Researcher: A proline on one strand of the target, an aspartyl protease family protein from Prevotellaceae, lies against the first and third helices of our 75-residue minibinder.

The target is: MESKALFSITFREPVRQLFSYVNIIHPITGQAKKIIALWDTGCTTSVITAPLAQELQLTQKDLSTFRGLGTVQQRPTYNLLLQFQKNIPAVPLHVVETDFIENEIDMLIGMDLIIQGDFHITGKDGNISFSFDYKGYQYPVLSTT

The starting binder is: NEEEELINRFIDLYIAARRSVEAAEEFLRLAAEVFDDDDDLEGDEGESPEERRRRLARANQRAFDKFQRKFLRRR

A model of the two together, with the target as the first chain:
């Protein structure tokens, strides 16, 4: 029997976005901040806002290359630890900086994290809940670029 | 300062291991050096590629748990 920490949110009113509080932890200093993250399956790479990265003094790792029509953009990236609840161990995540997401939203949690576990959304009778069961390290069959 | 470099290296390798068997093996070699524990460096005879990937995944998670206990929880 496999047992892993389970994170679950139930909204008591109709919502059209999946959001939660999470703790962002600097992997070196341990400085932490509780923020609101938006869970977004349409986002392939998780992002944080530049102000959040500055406030936590996250160390820039590398520039991430973004290819658009005729342009290549580079944005800072960071390693951080993401903790869904105080009693769940934090997980490492490599994120890309963005200038702005939405008012009061400091992070998008994308498919890069979501595929690392089991993600469920239930929307019955106007009640929305979601859960994420982080499974951790898994090998992809093929490298991704 | 040296501890910071080690922490960053563990995190970089753990993240890279999701995409690469080679990175997963390097992570385990680093963990073996730091924790003096090489139990999962070698697989059983006749191990299939899928069995190898599963062994490495479990070994990497165990090694990362040790790393978290030693280096991250005291913050």
């Amino acid at each position: 029997m496999e047992s892993k920490a389970l994170f679950s949110i139930t909204f008591r009113e109709p919502v059209r976005q999946l959001f939660s509080y999470v703790n962002i932890i600097h992997p070196i200093t341990g400085q932490a901040k509780k923020i609101i993250a938006l869970w977004d399956t349409g986002c392939t790479t998780s992002v944080i806002t530049a102000p959040l990265a500055q406030e936590l003094q996250l160390t820039q790792k590398d520039l991430s290359t973004f290819r658009g029509l005729g342009t290549v953009q580079q944005r800072p990236t960071y390693n951080l630890l993401l903790q869904f609840q105080k009693n769940i161990p934090a997980v490492p995540l490599h994120v890309v900086e963005t200038d702005f997401i939405e008012n009061e939203i400091d992070m998008l949690i994308g498919m890069d994290l979501i595929i690392q576990g089991d993600f469920h959304i239930t929307g019955k009778d106007g009640n929305i809940s979601f859960s994420f069961d982080y499974k951790g390290y898994q090998y992809p069959v093929l490298s991704t670029t | 300062n040296e501890e910071e470099e080690l922490i960053n290296r563990f995190i970089d390798l753990y993240i890279a291991a999701r995409r690469s068997v080679e990175a997963a093996e390097e992570f385990l070699r680093l963990a073996a050096e730091v924790f003096d524990d090489d139990d999962d460096l070698e697989g059983d005879e006749g191990e299939s590629p899928e069995e190898r990937r599963r062994r490495l995944a479990r070994a990497n998670q165990r090694a990362f748990d040790k790393f978290q206990r030693k280096f991250l929880r005291r913050r």

Modeller: Every structure and outcome here is predicted by computer, with no binding measured.

Researcher: Binder Gln68, in helix 3, hydrogen-bonds to the backbone of target Ala90. Would dropping Q68Y mean missing a better binder?

Modeller: Yes, predicted binding is far better, making this the running best. Tyrosine keeps that bond and rests against target Pro89 and Ala90, so the added packing probably explains the gain.

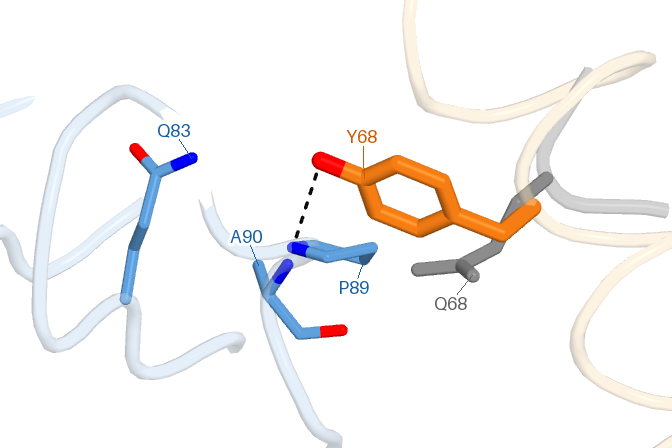
Q68Y beside target Pro89 and Ala90, with the old side chain gray, the new orange and target residues blue. Dashes in these pictures mark polar contacts in a single prediction; some don't hold up in repeat predictions, and the text doesn't count them.

Researcher: Binder Ile11, in helix 1, touches target Pro27 and Asn79. Is I11V harmful or helpful?

Modeller: Harmful, the prediction suggests. Valine keeps Asn79, which binder Ile15 now also touches, but loses Pro27, probably because it is a carbon shorter.

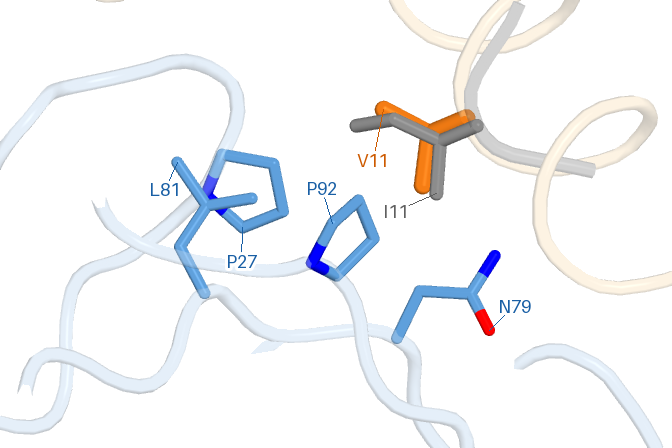
I11V near target Pro27 and Asn79.

Researcher: Binder Ile15 lies across target Pro92, Leu93 and His94. Does I15V cost us anything?

Modeller: Yes, predicted binding falls. Valine reaches only His94, and uncovering the proline's end of this strand may be why.

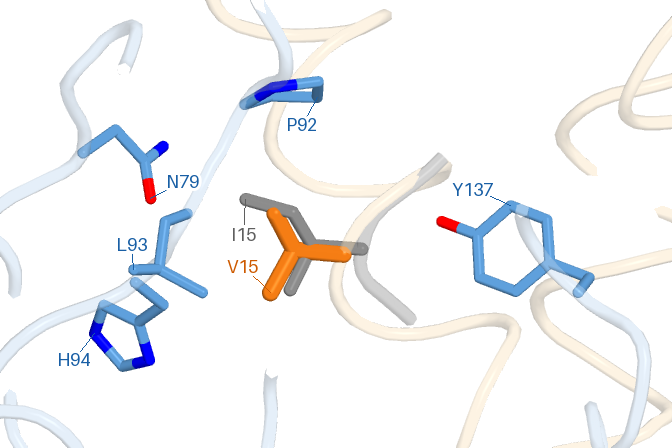
I15V with target Pro92, Leu93 and His94.

Researcher: Binder Pro49, in helix 3, makes no lasting target contact. What does P49K do to affinity?

Modeller: Nothing meaningful, as modelled. Lysine finds no partner either, presumably being too far away.

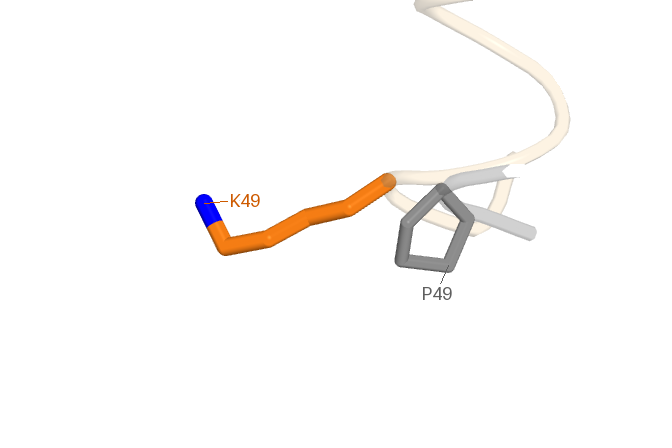
P49K, with no target residue close enough to show.

Researcher: Binder Asp12 forms a salt bridge with target Lys61 and a hydrogen bond with Asn79. Does D12Y gain or lose affinity against the running best?

Modeller: It loses a great deal of predicted affinity. The binder can no longer be placed reliably. Replacing a compact acid with a neutral ring likely sacrifices the charge pairing.

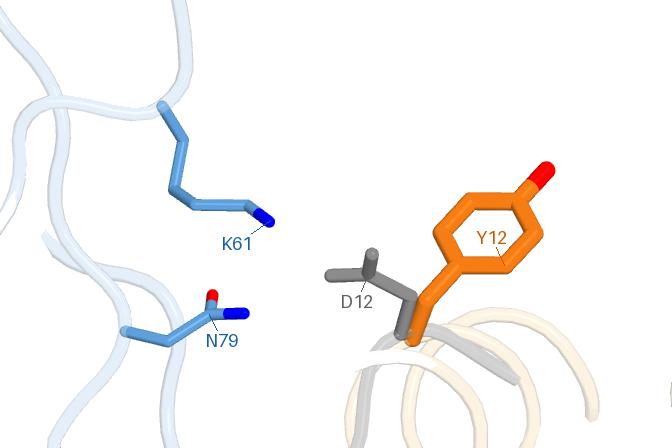
D12Y, overlaid on the earlier pose, near target Lys61 and Asn79.

Researcher: Binder Ser20, in a loop, just grazes target Val141. Would I miss a better binder by skipping S20A?

Modeller: No, predicted binding declines sharply, and no convincing complex emerges. That faint contact doesn't explain it, though the hydroxyl might support the loop's shape.

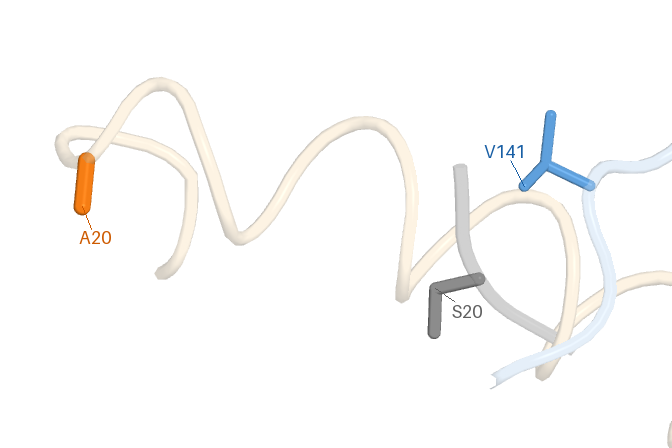
S20A, overlaid on the earlier pose, near target Val141.

Researcher: Binder Tyr68 covers target Pro89 and Ala90 and bonds to the latter's backbone. Does Y68V harm or help?

Modeller: It is predicted to harm binding badly. The binder's placement becomes uncertain. Valine probably offers neither the ring's reach nor the hydrogen bond that glutamine also makes.

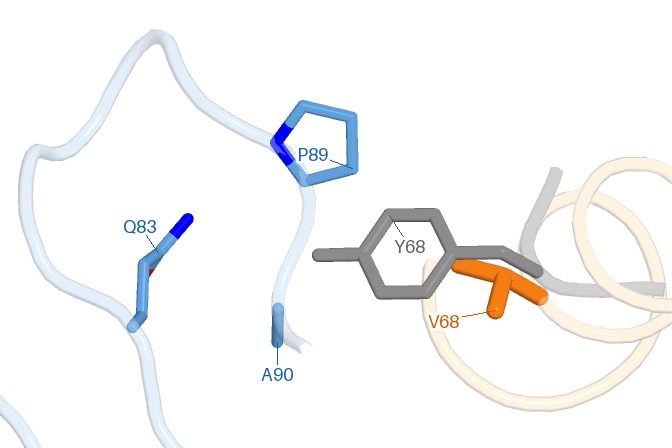
Y68V with target Gln83, Pro89 and Ala90.

Researcher: Binder Ala57, in helix 3, sits against target Tyr137 and Gln138. Is there a cost to A57S?

Modeller: No, predicted binding holds. Serine touches Tyr137 and hydrogen-bonds to its backbone. Binder Asp65 pairs with target Lys4, while binder Arg53 leaves target Pro140. These changes may cancel, and alanine stays.

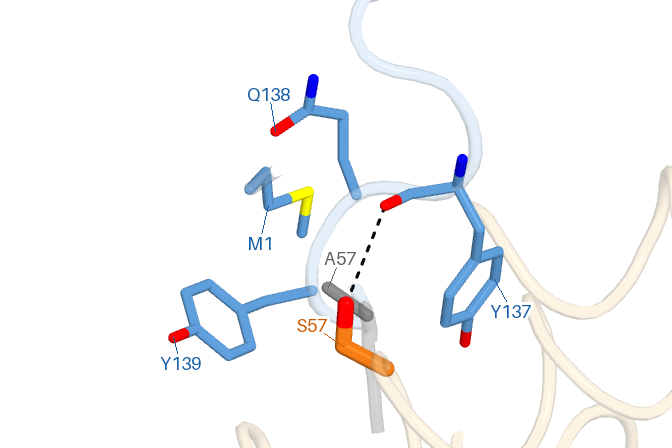
A57S beside target Tyr137 and Gln138.

Researcher: Binder Glu4 leans on target Ile28. How does E4A affect affinity?

Modeller: Computed affinity holds steady. Alanine still touches Ile28, suggesting the charge matters little. The mutation isn't carried forward.

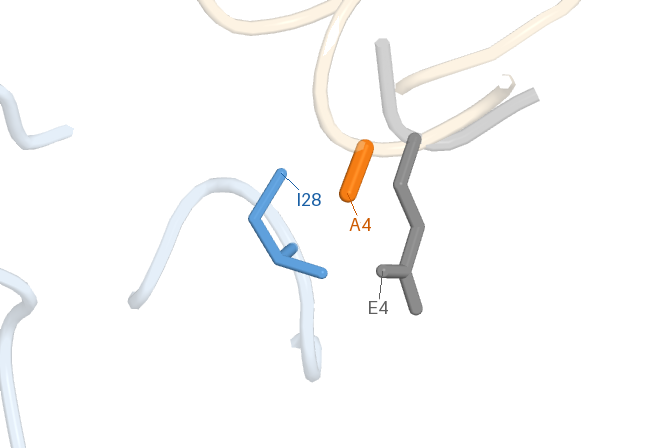
E4A beside target Ile28.

Researcher: Binder Arg18, in helix 1, touches target Gln116, and its backbone bonds to that of target Val141. Does R18Q gain or lose affinity?

Modeller: It gains predicted affinity and joins Q68Y in the running best. Glutamine gives up the Val141 bond but both touches and hydrogen-bonds to Gln116. The shorter, neutral amide may suit that partner better.

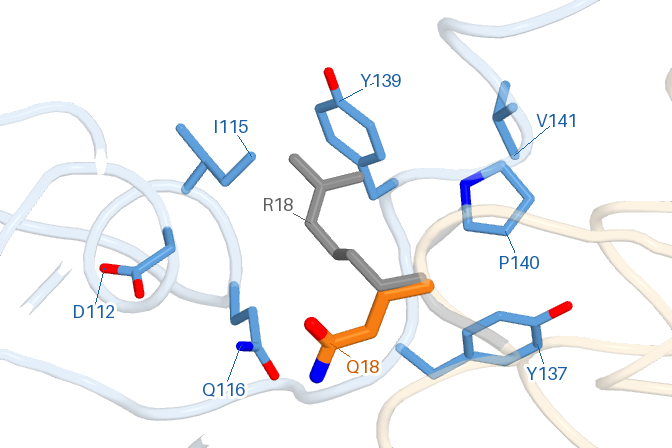
R18Q near target Gln116, Tyr137 and Val141.

Researcher: Binder Ile11 still touches target Pro27 and Asn79. I'm tempted to drop I11V on this background. Would I miss an improvement?

Modeller: No, drop it; predicted binding declines again. Pro27 is lost as before, and binder Ile15 reaching target Asn79 apparently cannot compensate.

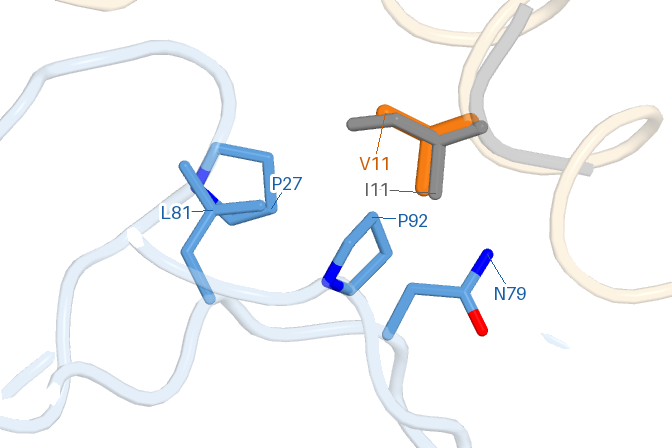
I11V with target Pro27, Asn79 and Pro92.

Researcher: Binder Arg53 lies along target Pro140 and Val141. Is R53I harmful or helpful?

Modeller: Harmful, going by the prediction. Isoleucine meets target Tyr139 instead, and binder Ala17 loses its backbone hydrogen bond to target Tyr137, although binder Gln61 and Asp65 pick up target Lys4. Arginine's length may fit the target's tail better.

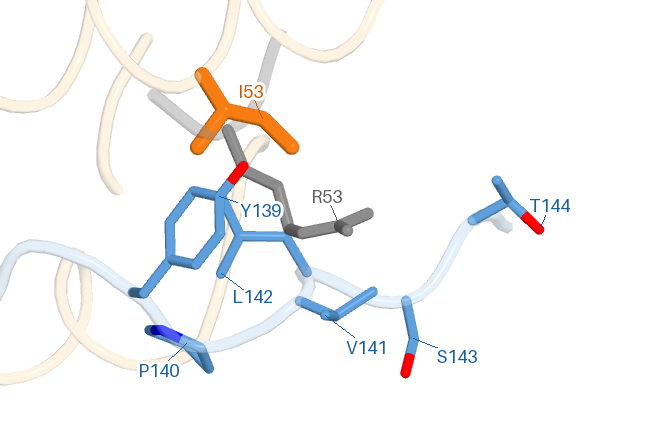
R53I beside target Tyr139, Pro140 and Val141.

Researcher: Binder Glu4 touches target Ile28, binder Ile11 meets target Pro27 and Asn79, and binder Phe64 covers target Pro92. Does E4D+I11V+F64W cost us binding?

Modeller: Yes, modelled binding weakens. Aspartate keeps Ile28 and tryptophan adds target Leu81, but valine loses Pro27. Binder Ala17 and Ala57 also part from target Tyr137. I11V is a plausible cause, since it hurts alone, but the other mutations aren't isolated.

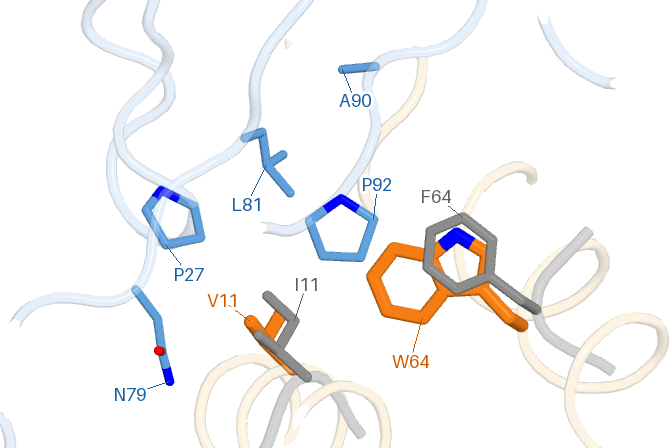
I11V+F64W near target Pro27, Leu81 and Pro92.

Researcher: In helix 3, binder Gln61 touches target Gly136, binder Phe64 covers target Pro92, and binder Asp65 has no regular partner. What does Q61L+F64W+D65R do to affinity?

Modeller: It raises predicted affinity, and all three enter the running best. The binder shifts, with leucine against target Tyr134 and Lys135. Tryptophan spans target Leu81 and Pro92 and hydrogen-bonds to the Ala90 backbone. Arginine forms a salt bridge with target Glu2 and touches Pro89. Binder Ile11 gains target Pro92, while binder Gln18 loses its bond to target Gln116 and binder Ala17 leaves target Tyr137. Broader packing and charge pairing may outweigh those losses, but no single mutation can take the credit.

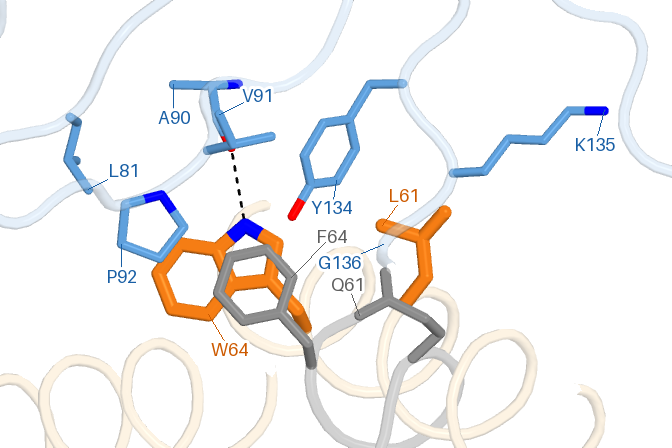
Q61L+F64W with target Leu81, Ala90, Pro92, Tyr134 and Lys135.

Researcher: Binder Ile15 still spans target Pro92, Leu93 and His94. Does I15V gain or lose against this running best?

Modeller: Neither; predicted affinity is conserved, and isoleucine stays. This time valine retains Pro92 rather than His94, which may explain why it is now tolerated.

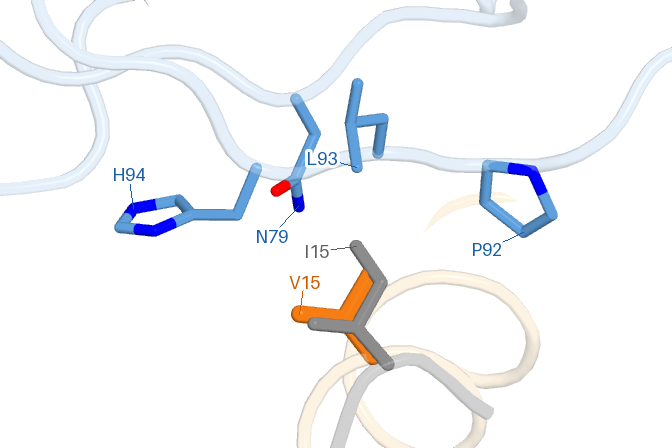
I15V beside target Pro92, Leu93 and His94.

Researcher: Binder Asp12 engages target Lys61 and Asn79. Binder Tyr14 touches target Pro92 and hydrogen-bonds to Tyr134, while binder Arg65 meets target Glu2 and Pro89. Would omitting D12E+Y14L+R65I mean missing a better binder?

Modeller: No, expected binding is far worse. Glutamate keeps both interactions, but leucine loses the Tyr134 bond and isoleucine has no stable contact. The binder shifts, pulling its Leu61 off target Tyr134 and Lys135, and its Trp64 off target Leu81. New hydrogen bonds from binder Gln18 apparently cannot compensate. Which mutation matters most is unresolved.

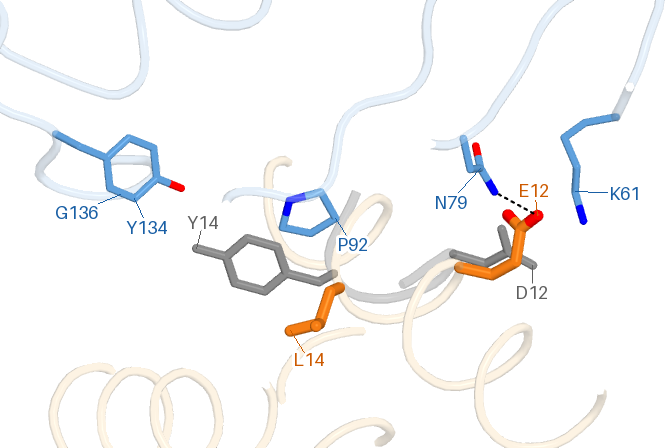
D12E+Y14L near target Lys61, Asn79, Pro92 and Tyr134.

Researcher: Binder Ile11 touches target Pro27, Asn79 and Pro92, binder Asp12 holds target Lys61 and Asn79, and binder Ala57 skims the target loop from Lys135 to Gln138. Does I11S+D12W+A57H help or harm?

Modeller: The predicted harm is large, with no dependable bound arrangement. Losing nonpolar packing and the acid together would fit earlier variants, though histidine's part is unknown.

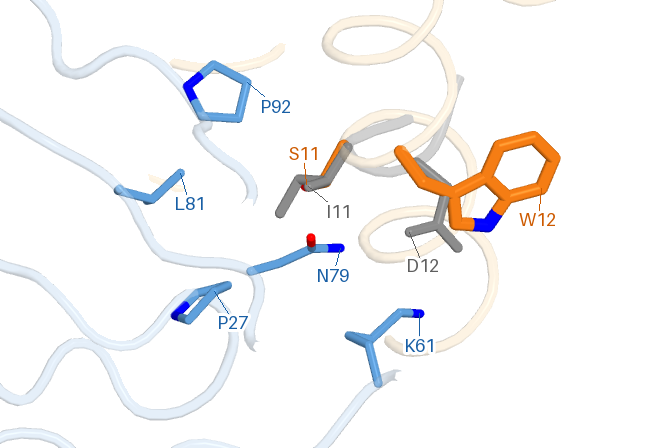
I11S+D12W, overlaid on the earlier pose, near target Pro27, Lys61 and Asn79.

Researcher: Binder Arg19 brushes target Tyr139, binder Leu56 grazes target Gln138, and binder Ala57 skims that same loop. Does R19F+L56R+A57Y cost anything?

Modeller: No, computed binding holds, and the running best is unchanged. Phenylalanine settles against Tyr139, tyrosine covers target Gly136 through Gln138, and arginine stays marginal. Binder Tyr68 bonds to target Gln83, and binder Leu72 reaches target Leu81. The contacts don't explain why nothing is gained.

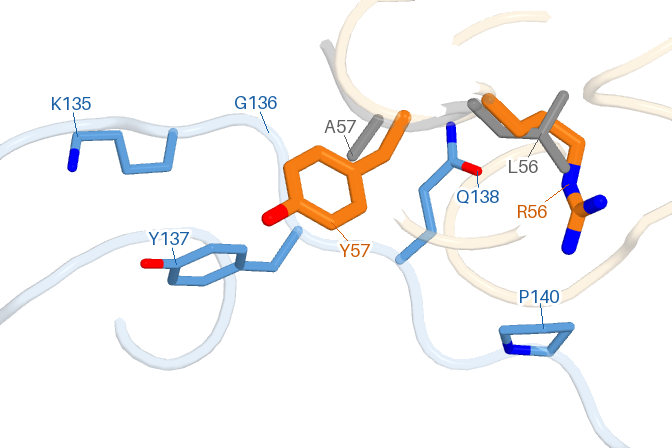
L56R+A57Y near target Gly136, Tyr137 and Gln138.

Researcher: Which design comes out best overall?

Modeller: R18Q+Q61L+F64W+D65R+Q68Y, which is predicted to bind far better than the start, with a confidently modelled interface.

Its sequence is: NEEEELINRFIDLYIAAQRSVEAAEEFLRLAAEVFDDDDDLEGDEGESPEERRRRLARANLRAWRKFYRKFLRRR

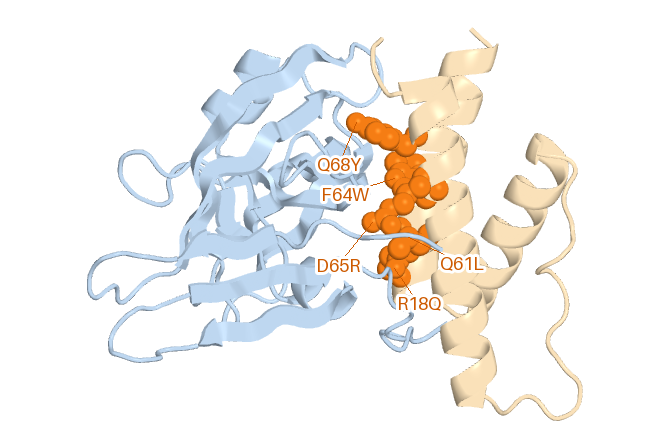
The final complex, with the target pale blue, the binder pale orange and side chains that differ from the start as orange spheres.

Researcher: What does this target want from a binder?

Modeller: The predictions favor nonpolar packing around target Pro92, bordered by polar partners. On binder helix 1, that means Ile11 reaching target Pro27, an acid at position 12 for target Lys61 and Asn79, Tyr14 and a branched side chain at 15 against the central proline, and glutamine at 18 beside target Gln116.

On binder helix 3, they favor Tyr68 over target Pro89 and Ala90. Binder Leu61, Trp64 and Arg65 are favored as a set, supplying nonpolar bulk and a positive charge for target Glu2.

They argue against shrinking binder Ile11 or Tyr68, putting a ring at position 12, or making S20A or R53I. Binder positions 4, 49 and 57 tolerate some change, but extra contacts alone do not guarantee better predicted binding.